# Designing a minibinder for a xylose isomerase-like TIM barrel

The target is a xylose isomerase-like TIM barrel from the PVC group.

Target sequence: MGVAYFIVLEREIEGVDSFMDGKCLARATDSLDQVARDLGVCPLSDFFSIDPEHAADFLADEGVDSDNIELPALQQFSAEEGLTTVRALLGHSAGQTEGITDDLQECERLLNLAAKHGIKWHFEVDY

Starting binder: SPQLRAKVRLALKLHVEITKLYRQVDAKKPDKELSELFEQINVQMAKIIEVVNAGEGGNLDEELVEELLDEAFKLMVRFFRVAERIQNQ

Here is the predicted structure of the unmutated complex.
């Protein structure tokens, strides 16, 4: 399906292509999250975040009554936290399936760059 | 339509956040109402994904997707209210 996870950096890194496919990660999220929990690392889904103001504005524009609810705050994570999970999954058989490996390697590439620059990040979902 | 795709994207984003929040809240204070809402949201999102997948050839039933999304957003807003209540106990 067209659902994909992708990395959002809190600021751009000059000269870095941040493209990643992310579809295999999205399809495998439930199983990869369980493997992460079994390995004692933070699940991939825990790195997801959204901008609550944009979400609230969109809900209001669509006529959904979101008054008086508190949407989760935008979270940014250290690259090192993400690398711990990504590397653990790359070392496990669940992360060694062809498309999943490719997506995890792109995560590792981007998070290595983010770590080098002291840049925080989060996952988003696209369709 | 671009507007409908944006709506589907928001629902997908909120569903991930809800799953994340549910696991946190359920681990500390299991609650039947919250669990039932989470189950209903999961079922509703599965329906949306099925209809969207069926329309990948350009014959998307946009009216049905809009109807399903409207219900999904109502369930999601209610989920956030119940979760907040539980966390403040």
């Amino acid at each position: 399906m067209g659902v994909a996870y992708f990395i959002v950096l809190e600021r751009e890194i000059e000269g870095v292509d941040s493209f990643m496919d992310g579809k295999c990660l999205a399809r495998a999220t439930d199983s990869l999250d369980q493997v992460a929990r079994d390995l004692g690392v933070c699940p991939l889904s825990d790195f997801f975040s959204i901008d609550p103001e944009h979400a609230a504005d969109f809900l209001a524009d669509e006529g959904v009554d979101s008054d008086n609810i508190e949407l989760p705050a935008l979270q940014q994570f250290s690259a090192e936290e993400g690398l711990t999970t990504v590397r653990a999954l790359l070392g496990h058989s669940a992360g060694q399936t062809e498309g999943i490996t490719d997506d995890l390697q792109e995560c590792e590439r981007l998070l290595n760059l983010a770590a080098k620059h002291g840049i925080k990040w989060h996952f988003e979902v696209d369709y | 339509s671009p507007q409908l795709r944006a709506k589907v994207r928001l629902a997908l984003k909120l569903h991930v956040e809800i799953t994340k929040l549910y696991r946190q809240v359920d681990a500390k204070k299991p609650d039947k109402e919250l669990s039932e809402l989470f189950e209903q949201i999961n079922v509703q999102m599965a329906k949306i994904i099925e209809v969207v997948n069926a329309g990948e050839g350009g014959n998307l039933d946009e009216e049905l997707v809009e109807e399903l999304l409207d219900e999904a957003f109502k369930l999601m807003v209610r989920f956030f209210r119940v979760a907040e209540r539980i966390q403040n106990q």

Every structure and every effect on binding described here is a computational prediction, not a measurement.

## Variant 1

Problem: The template, meaning the best design so far, is initially the starting binder. Its Glu84, in helix 3, lies near target Glu70. What does Glu84 to Asp do to binding?

Solution: Nothing notable; predicted binding holds steady. Asp is shorter but still puts a negative charge near Glu70, so any repulsion probably remains. The template is unchanged.

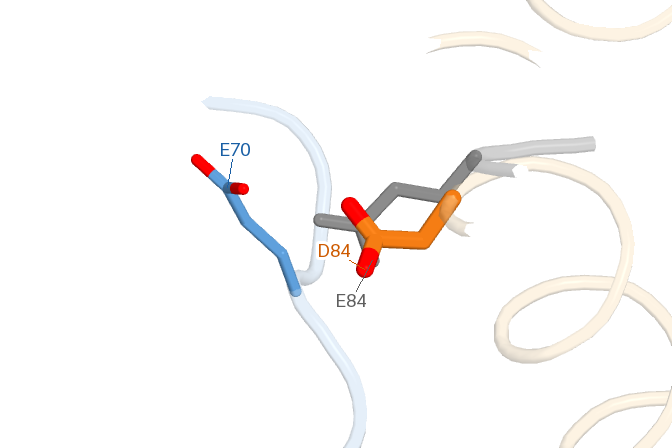
Glu84 to Asp beside target Glu70, with the old side chain gray, the new one orange and the target blue. Dashes in these pictures mark polar contacts in a single prediction; some don't hold up in repeat predictions, and the text doesn't count them.

## Variant 2

Problem: Neither Glu66 nor Ile86, in binder helix 3, touches the target consistently. Do Glu66 to Asp and Ile86 to Val make a weaker binder?

Solution: Not weaker; stronger, in fact, by prediction. Asp66 sits near the like-charged target Glu62, and Val86 makes no lasting contact, so the contacts do not explain the gain. Both substitutions enter the template.

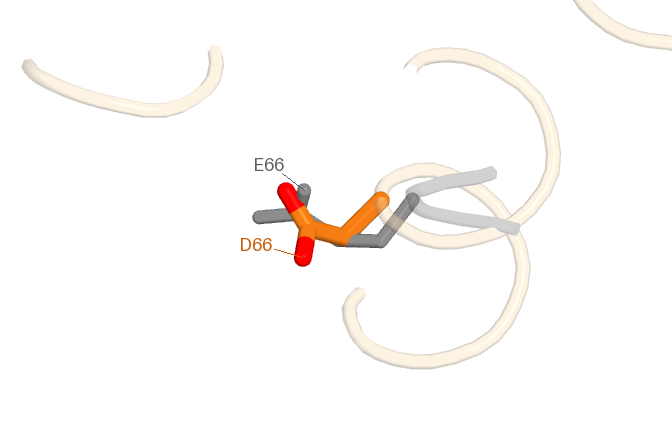
Glu66 to Asp, with no target residue near enough to draw.

## Variant 3

Problem: Lys20, in binder helix 1, rests against target Asp46 and hydrogen-bonds to target Gln75 and the backbones of Asp46 and Phe48. Is Lys20 to Asp affinity-enhancing, affinity-reducing or affinity-neutral?

Solution: Sharply affinity-reducing, as modelled, and no reliable bound arrangement emerges. Short, negative Asp probably cannot replace lysine as a far-reaching hydrogen-bond donor, and it may repel Asp46. Lys20 stays.

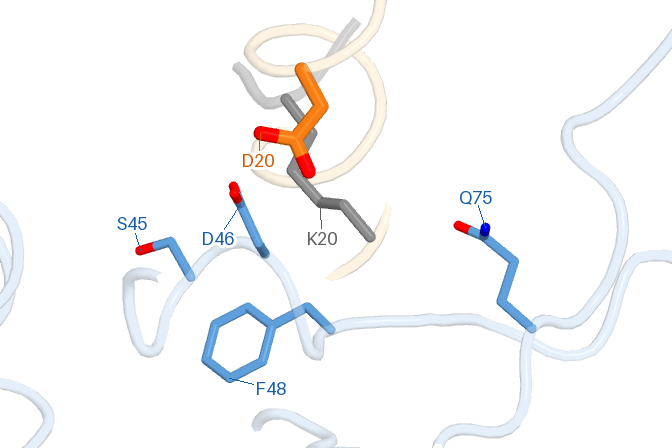
Lys20 to Asp with target Asp46, Phe48 and Gln75.

## Variant 4

Problem: Phe73, in binder helix 3, lies against target Leu59 and Val64. Does binding get worse or better with Phe73 to Leu?

Solution: Most likely neither, the prediction says. Leu reaches the same residues, suggesting that this greasy contact needs no aromatic ring. The template keeps Phe73.

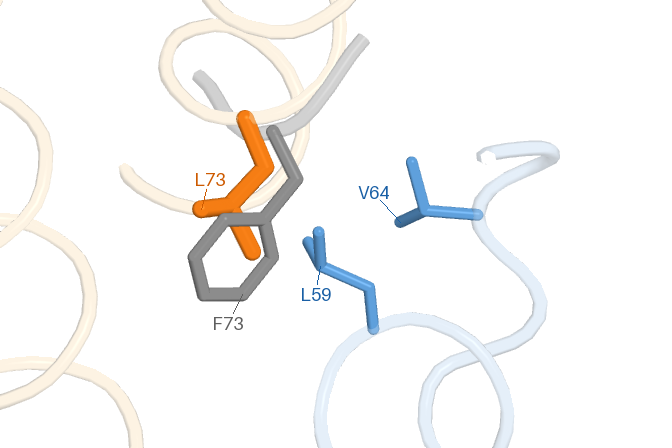
Phe73 to Leu with target Leu59 and Val64.

## Variant 5

Problem: Binder Ala6, in helix 1, touches target Phe58. Arg81, in helix 3, meets target Ile69 and hydrogen-bonds to the Asp67 backbone. What do Ala6 to Tyr and Arg81 to Gly do to binding?

Solution: They weaken predicted binding and are dropped. Tyr6 still meets Phe58, but Gly81 only grazes Ile69, and binder Phe73 loses target Val64. Either tyrosine's bulk or the missing arginine could be responsible.

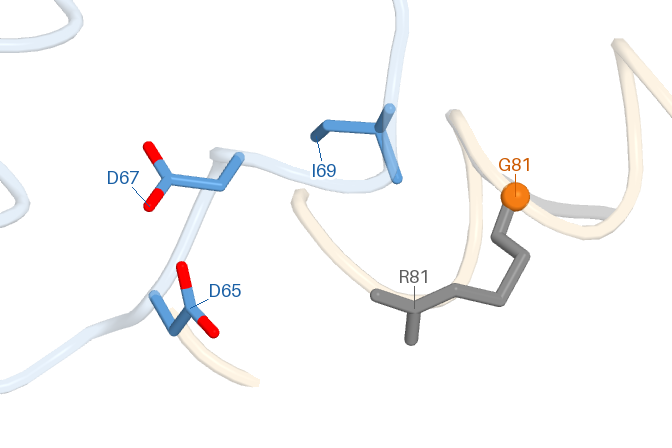
Arg81 to Gly with target Asp65, Asp67 and Ile69.

## Variant 6

Problem: Binder Ala6 presents just a methyl group to target Phe58. Does Ala6 to His alone make a weaker binder?

Solution: Yes, a weaker binder is predicted. His6 keeps the contact, and binder Val77 gains one with target Val64, but the larger, more polar ring may fit less comfortably against Phe58. Ala6 remains.

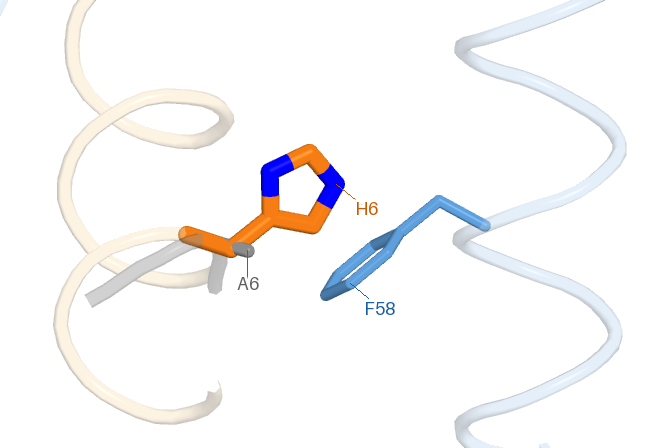
Ala6 to His beside target Phe58.

## Variant 7

Problem: In binder helix 1, Ala6 meets target Phe58, while Lys13 touches target Ile50 and Val125 and forms a salt bridge with Glu124. How would you categorise Ala6 to Phe with Lys13 to Leu: affinity-enhancing, affinity-reducing or affinity-neutral?

Solution: Strongly affinity-reducing, by computation, and the binder cannot be placed with confidence. Leu cannot form the salt bridge and Phe may crowd position 6, but their effects cannot be separated. Neither is kept.

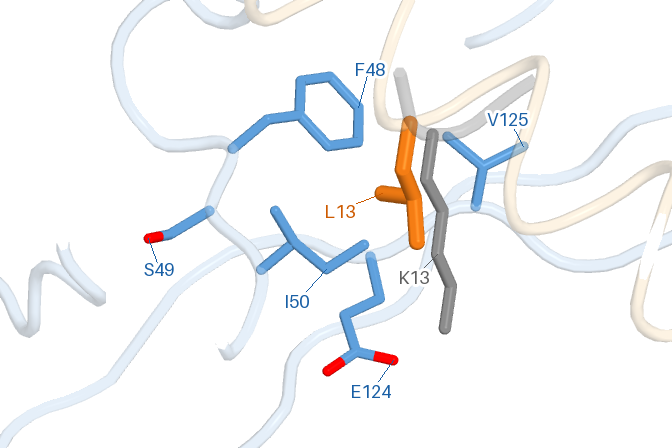
Lys13 to Leu with target Ile50, Glu124 and Val125.

## Variant 8

Problem: Val52, in binder helix 2, sits against target Tyr127. Is binding worse or better with Val52 to Tyr?

Solution: Worse, most likely, as modelled. Tyr52 keeps the contact, binder Asn53 gains a hydrogen bond to Tyr127, and binder Arg23 pairs with target Asp46. However, binder Arg9 no longer rests on target Asp126, so the extra bulk may disturb the local fit. Val52 stays.

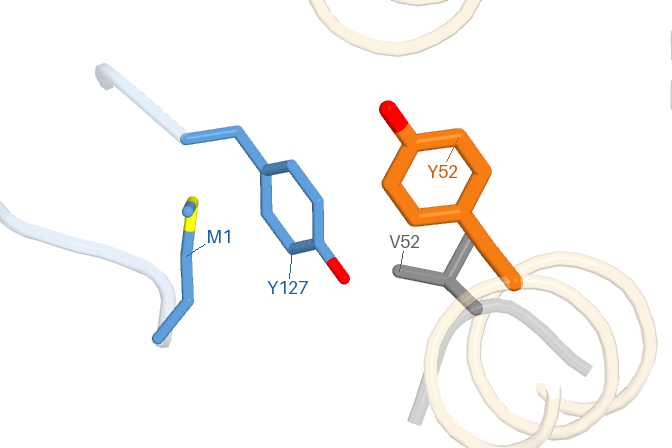
Val52 to Tyr with target Met1 and Tyr127.

## Variant 9

Problem: Ala6 to Gly removes the binder methyl group that faces target Phe58. What does this do to binding?

Solution: It weakens predicted binding. Gly6 hardly reaches Phe58 and may loosen the helix. Since His also does worse, this pose seems to suit a small side chain, and Ala6 is retained.

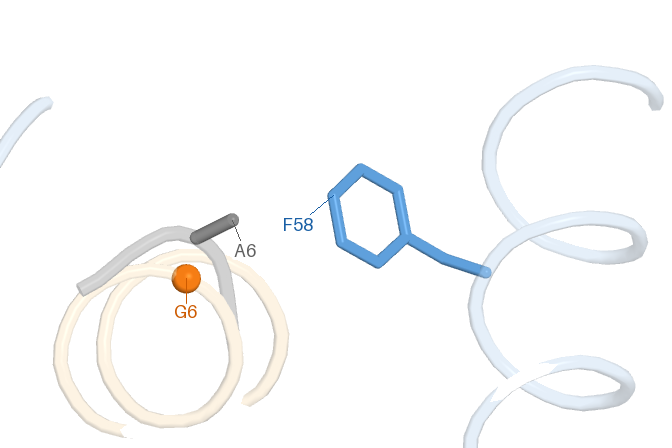
Ala6 to Gly beside target Phe58.

## Variant 10

Problem: Glu17, in binder helix 1, touches target Ser49, Ile50 and Pro72 and hydrogen-bonds to the Ser49 backbone. Might Glu17 to Phe make a weaker binder?

Solution: Not weaker; it is predicted to be far stronger, and becomes the template. Phe17 nestles among target Ile50, Pro52, Ala55, Leu71 and Pro72, a nonpolar patch that probably suits a ring better than a charge.

The binder also shifts. Its Leu14 now meets target Ala55 and Phe58, and its Lys20 meets Ser49. Binder Ala6 and Lys7 leave Phe58, and Lys7 stops resting against target Glu62.

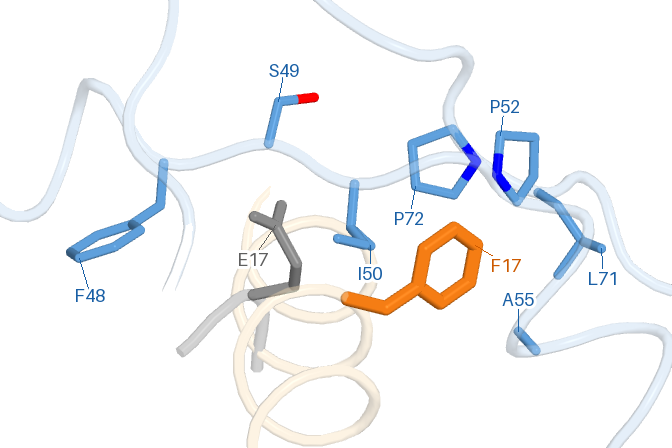
Glu17 to Phe with target Ile50, Pro52, Ala55, Leu71 and Pro72.

## Variant 11

Problem: Binder Leu21, in helix 1, touches target Pro72, while Phe80, in helix 3, covers target Ala55, Phe58, Leu59 and Ile69. Is Leu21 to Gln with Phe80 to His affinity-enhancing, affinity-reducing or affinity-neutral?

Solution: Greatly affinity-reducing, by prediction, so the template stands. Gln21 keeps Pro72, but His80 exchanges Ala55 and Phe58 for target Val64, and contacts with target Asn68 and Glu70 are lost elsewhere. Both substitutions bring polar groups to nonpolar surfaces, so either may contribute.

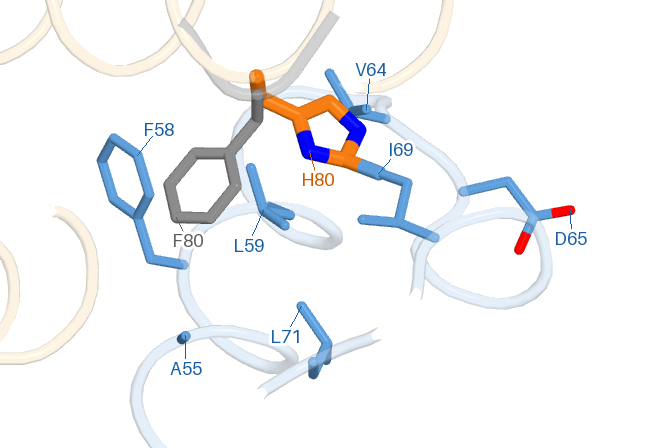
Phe80 to His with target Ala55, Phe58, Leu59, Val64 and Ile69.

## Variant 12

Problem: Gln87, in binder helix 3, touches target Glu70 and hydrogen-bonds to its backbone. Does Gln87 to Arg make binding worse or better?

Solution: Worse, most likely, according to the computation. Arg87 keeps those contacts and adds a salt bridge to Glu70. Losses elsewhere may outweigh it: binder Gln24 and Asn88 lose hydrogen bonds to the target backbone, and binder Phe80 leaves target Ile69. Gln87 stays.

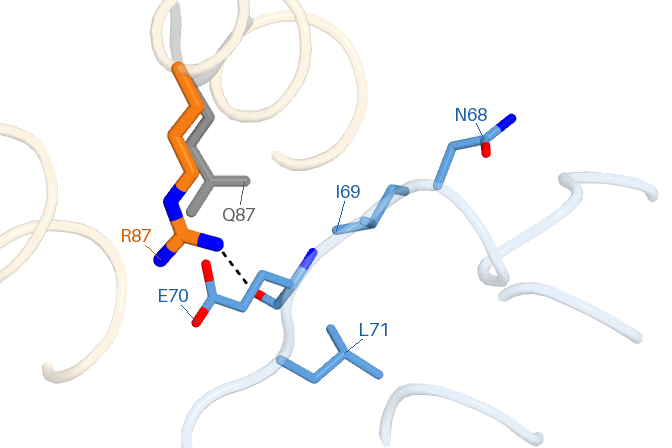
Gln87 to Arg with target Asn68, Ile69, Glu70 and Leu71.

## Variant 13

Problem: Val8, in binder helix 1, leans on target Tyr127. What does Val8 to Ile do to binding?

Solution: Nothing notable is predicted, and Val8 remains. Ile8 also meets Tyr127, so the extra carbon seems tolerated. Binder Lys13 gains polar contacts with target Glu124 and Val125, while binder Ile49 and Asn53 lose hold of target Val3.

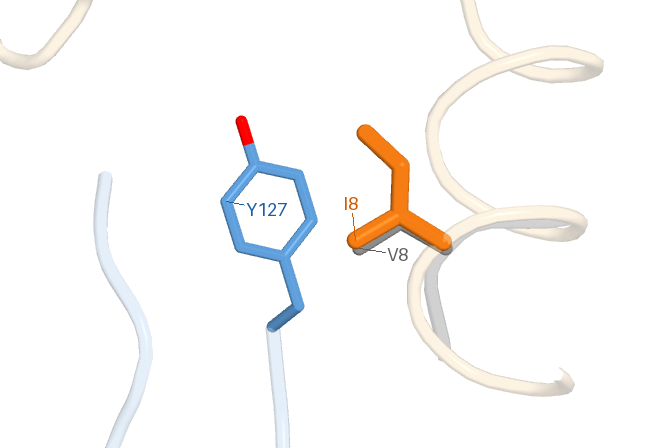
Val8 to Ile beside target Tyr127.

## Variant 14

Problem: Binder Leu21 lies against target Pro72. Does Leu21 to Ile give a weaker binder?

Solution: Yes, weaker as modelled. Ile21 still touches Pro72, while binder Gln24 loses its hydrogen bond to target Glu70. Ile is similarly greasy but branches closer to the backbone, which may fit this spot less well. It is not adopted.

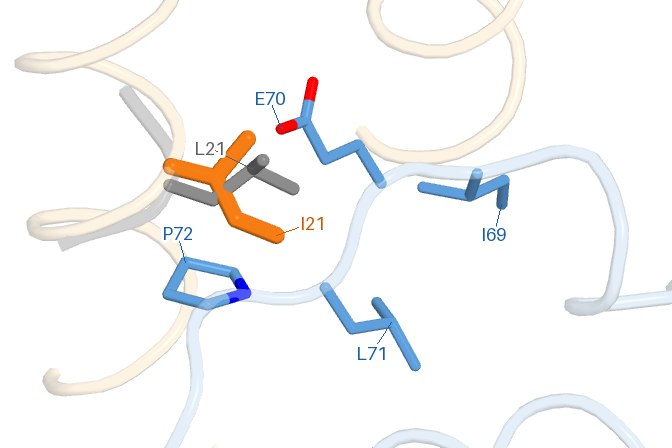
Leu21 to Ile with target Glu70, Leu71 and Pro72.

## Variant 15

Problem: In binder helix 1, Phe17 fills the patch around target Ile50 and Leu71, and Gln24 hydrogen-bonds to the target Glu70 backbone. Is Phe17 to Arg with Gln24 to Lys affinity-enhancing, affinity-reducing or affinity-neutral?

Solution: Severely affinity-reducing, by prediction, with no dependable placement of the binder. A charge in the nonpolar patch is a plausible cause, though Lys24 may contribute. Both are discarded.

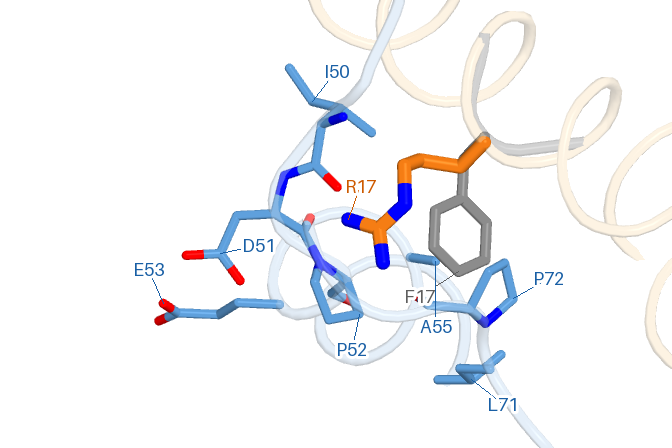
Phe17 to Arg, overlaid on the template's pose, with target Ile50, Pro52, Ala55, Leu71 and Pro72.

## Variant 16

Problem: Binder Gln24 bonds to the target Glu70 backbone, and binder Glu84 now touches target Asn68 and Ile69. Is binding worse or better with Gln24 to Glu and Glu84 to Ala?

Solution: Most likely neither, as computed. Glu24 trades the hydrogen bond for contact with target Pro72, Ala84 keeps only Ile69, and binder Met76 reaches target Phe58. The lost contacts appear dispensable or compensated. The template is unchanged.

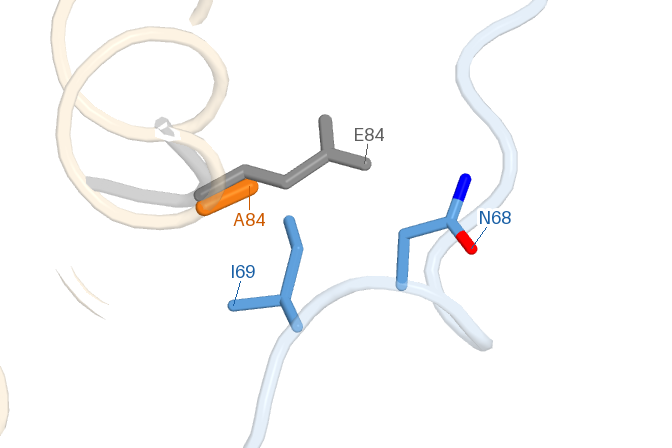
Glu84 to Ala with target Asn68 and Ile69.

## Variant 17

Problem: Binder Leu21 touches the target only at Pro72. What does Leu21 to Met do to binding?

Solution: It strengthens predicted binding and enters the template. Met21 reaches target Leu71 as well as Pro72, probably because its unbranched chain adapts to the loop. Binder Met76 gains target Phe58, and binder Phe80 exchanges target Ile69 for Leu71. The gain comes even though binder Gln24 and Asn53 lose hydrogen bonds to the target backbone.

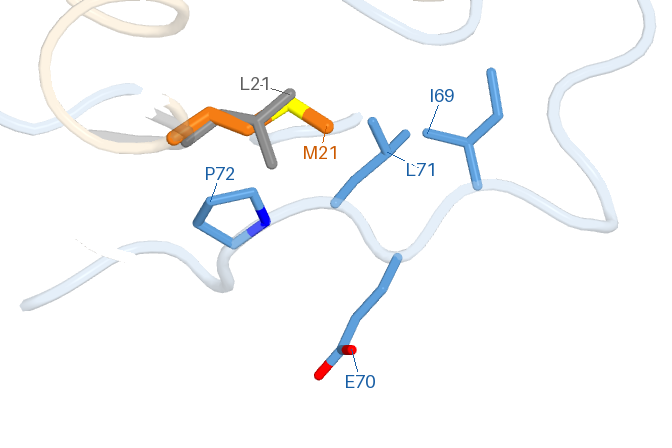
Leu21 to Met with target Ile69, Glu70, Leu71 and Pro72.

## The resulting design

Variant 17 is the best overall and is predicted to bind far better than the start. It carries Glu17 to Phe, Leu21 to Met, Glu66 to Asp and Ile86 to Val.

Final binder: SPQLRAKVRLALKLHVFITKMYRQVDAKKPDKELSELFEQINVQMAKIIEVVNAGEGGNLDEELVDELLDEAFKLMVRFFRVAERVQNQ

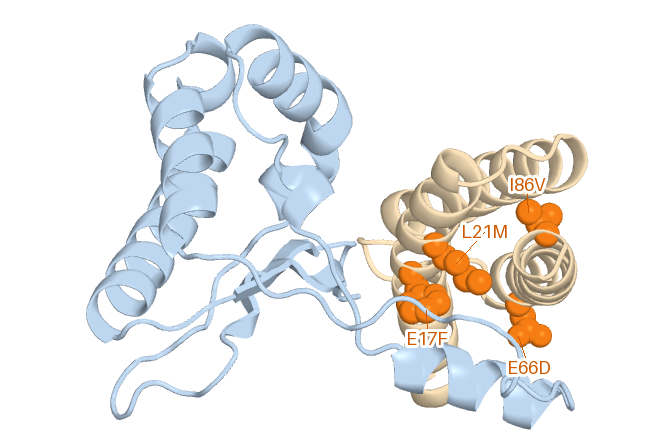
The final complex, with the target pale blue, the binder pale orange and the substituted side chains as orange spheres.

## What this target wants

The predictions favor a nonpolar center: an aromatic ring at binder position 17 against target Ile50, Pro52, Ala55, Leu71 and Pro72, with flexible Met beside it at 21. Binder Leu14 and Phe80 cover the target helix around Phe58, though neither is tested alone. At the edges, the predictions favor a long hydrogen-bond donor, Lys, at 20, and compact nonpolar side chains at 8 and 52 against target Tyr127.

They disfavor Asp at 20, Ile at 21, Tyr at 52 and Arg at 87, as well as replacing Ala6 in the earlier pose. Paired substitutions also cast doubt on Leu at 13, Arg at 17 and His at 80. Overall, well-fitted nonpolar contact improves predicted binding here, while an added salt bridge is no assurance of a gain.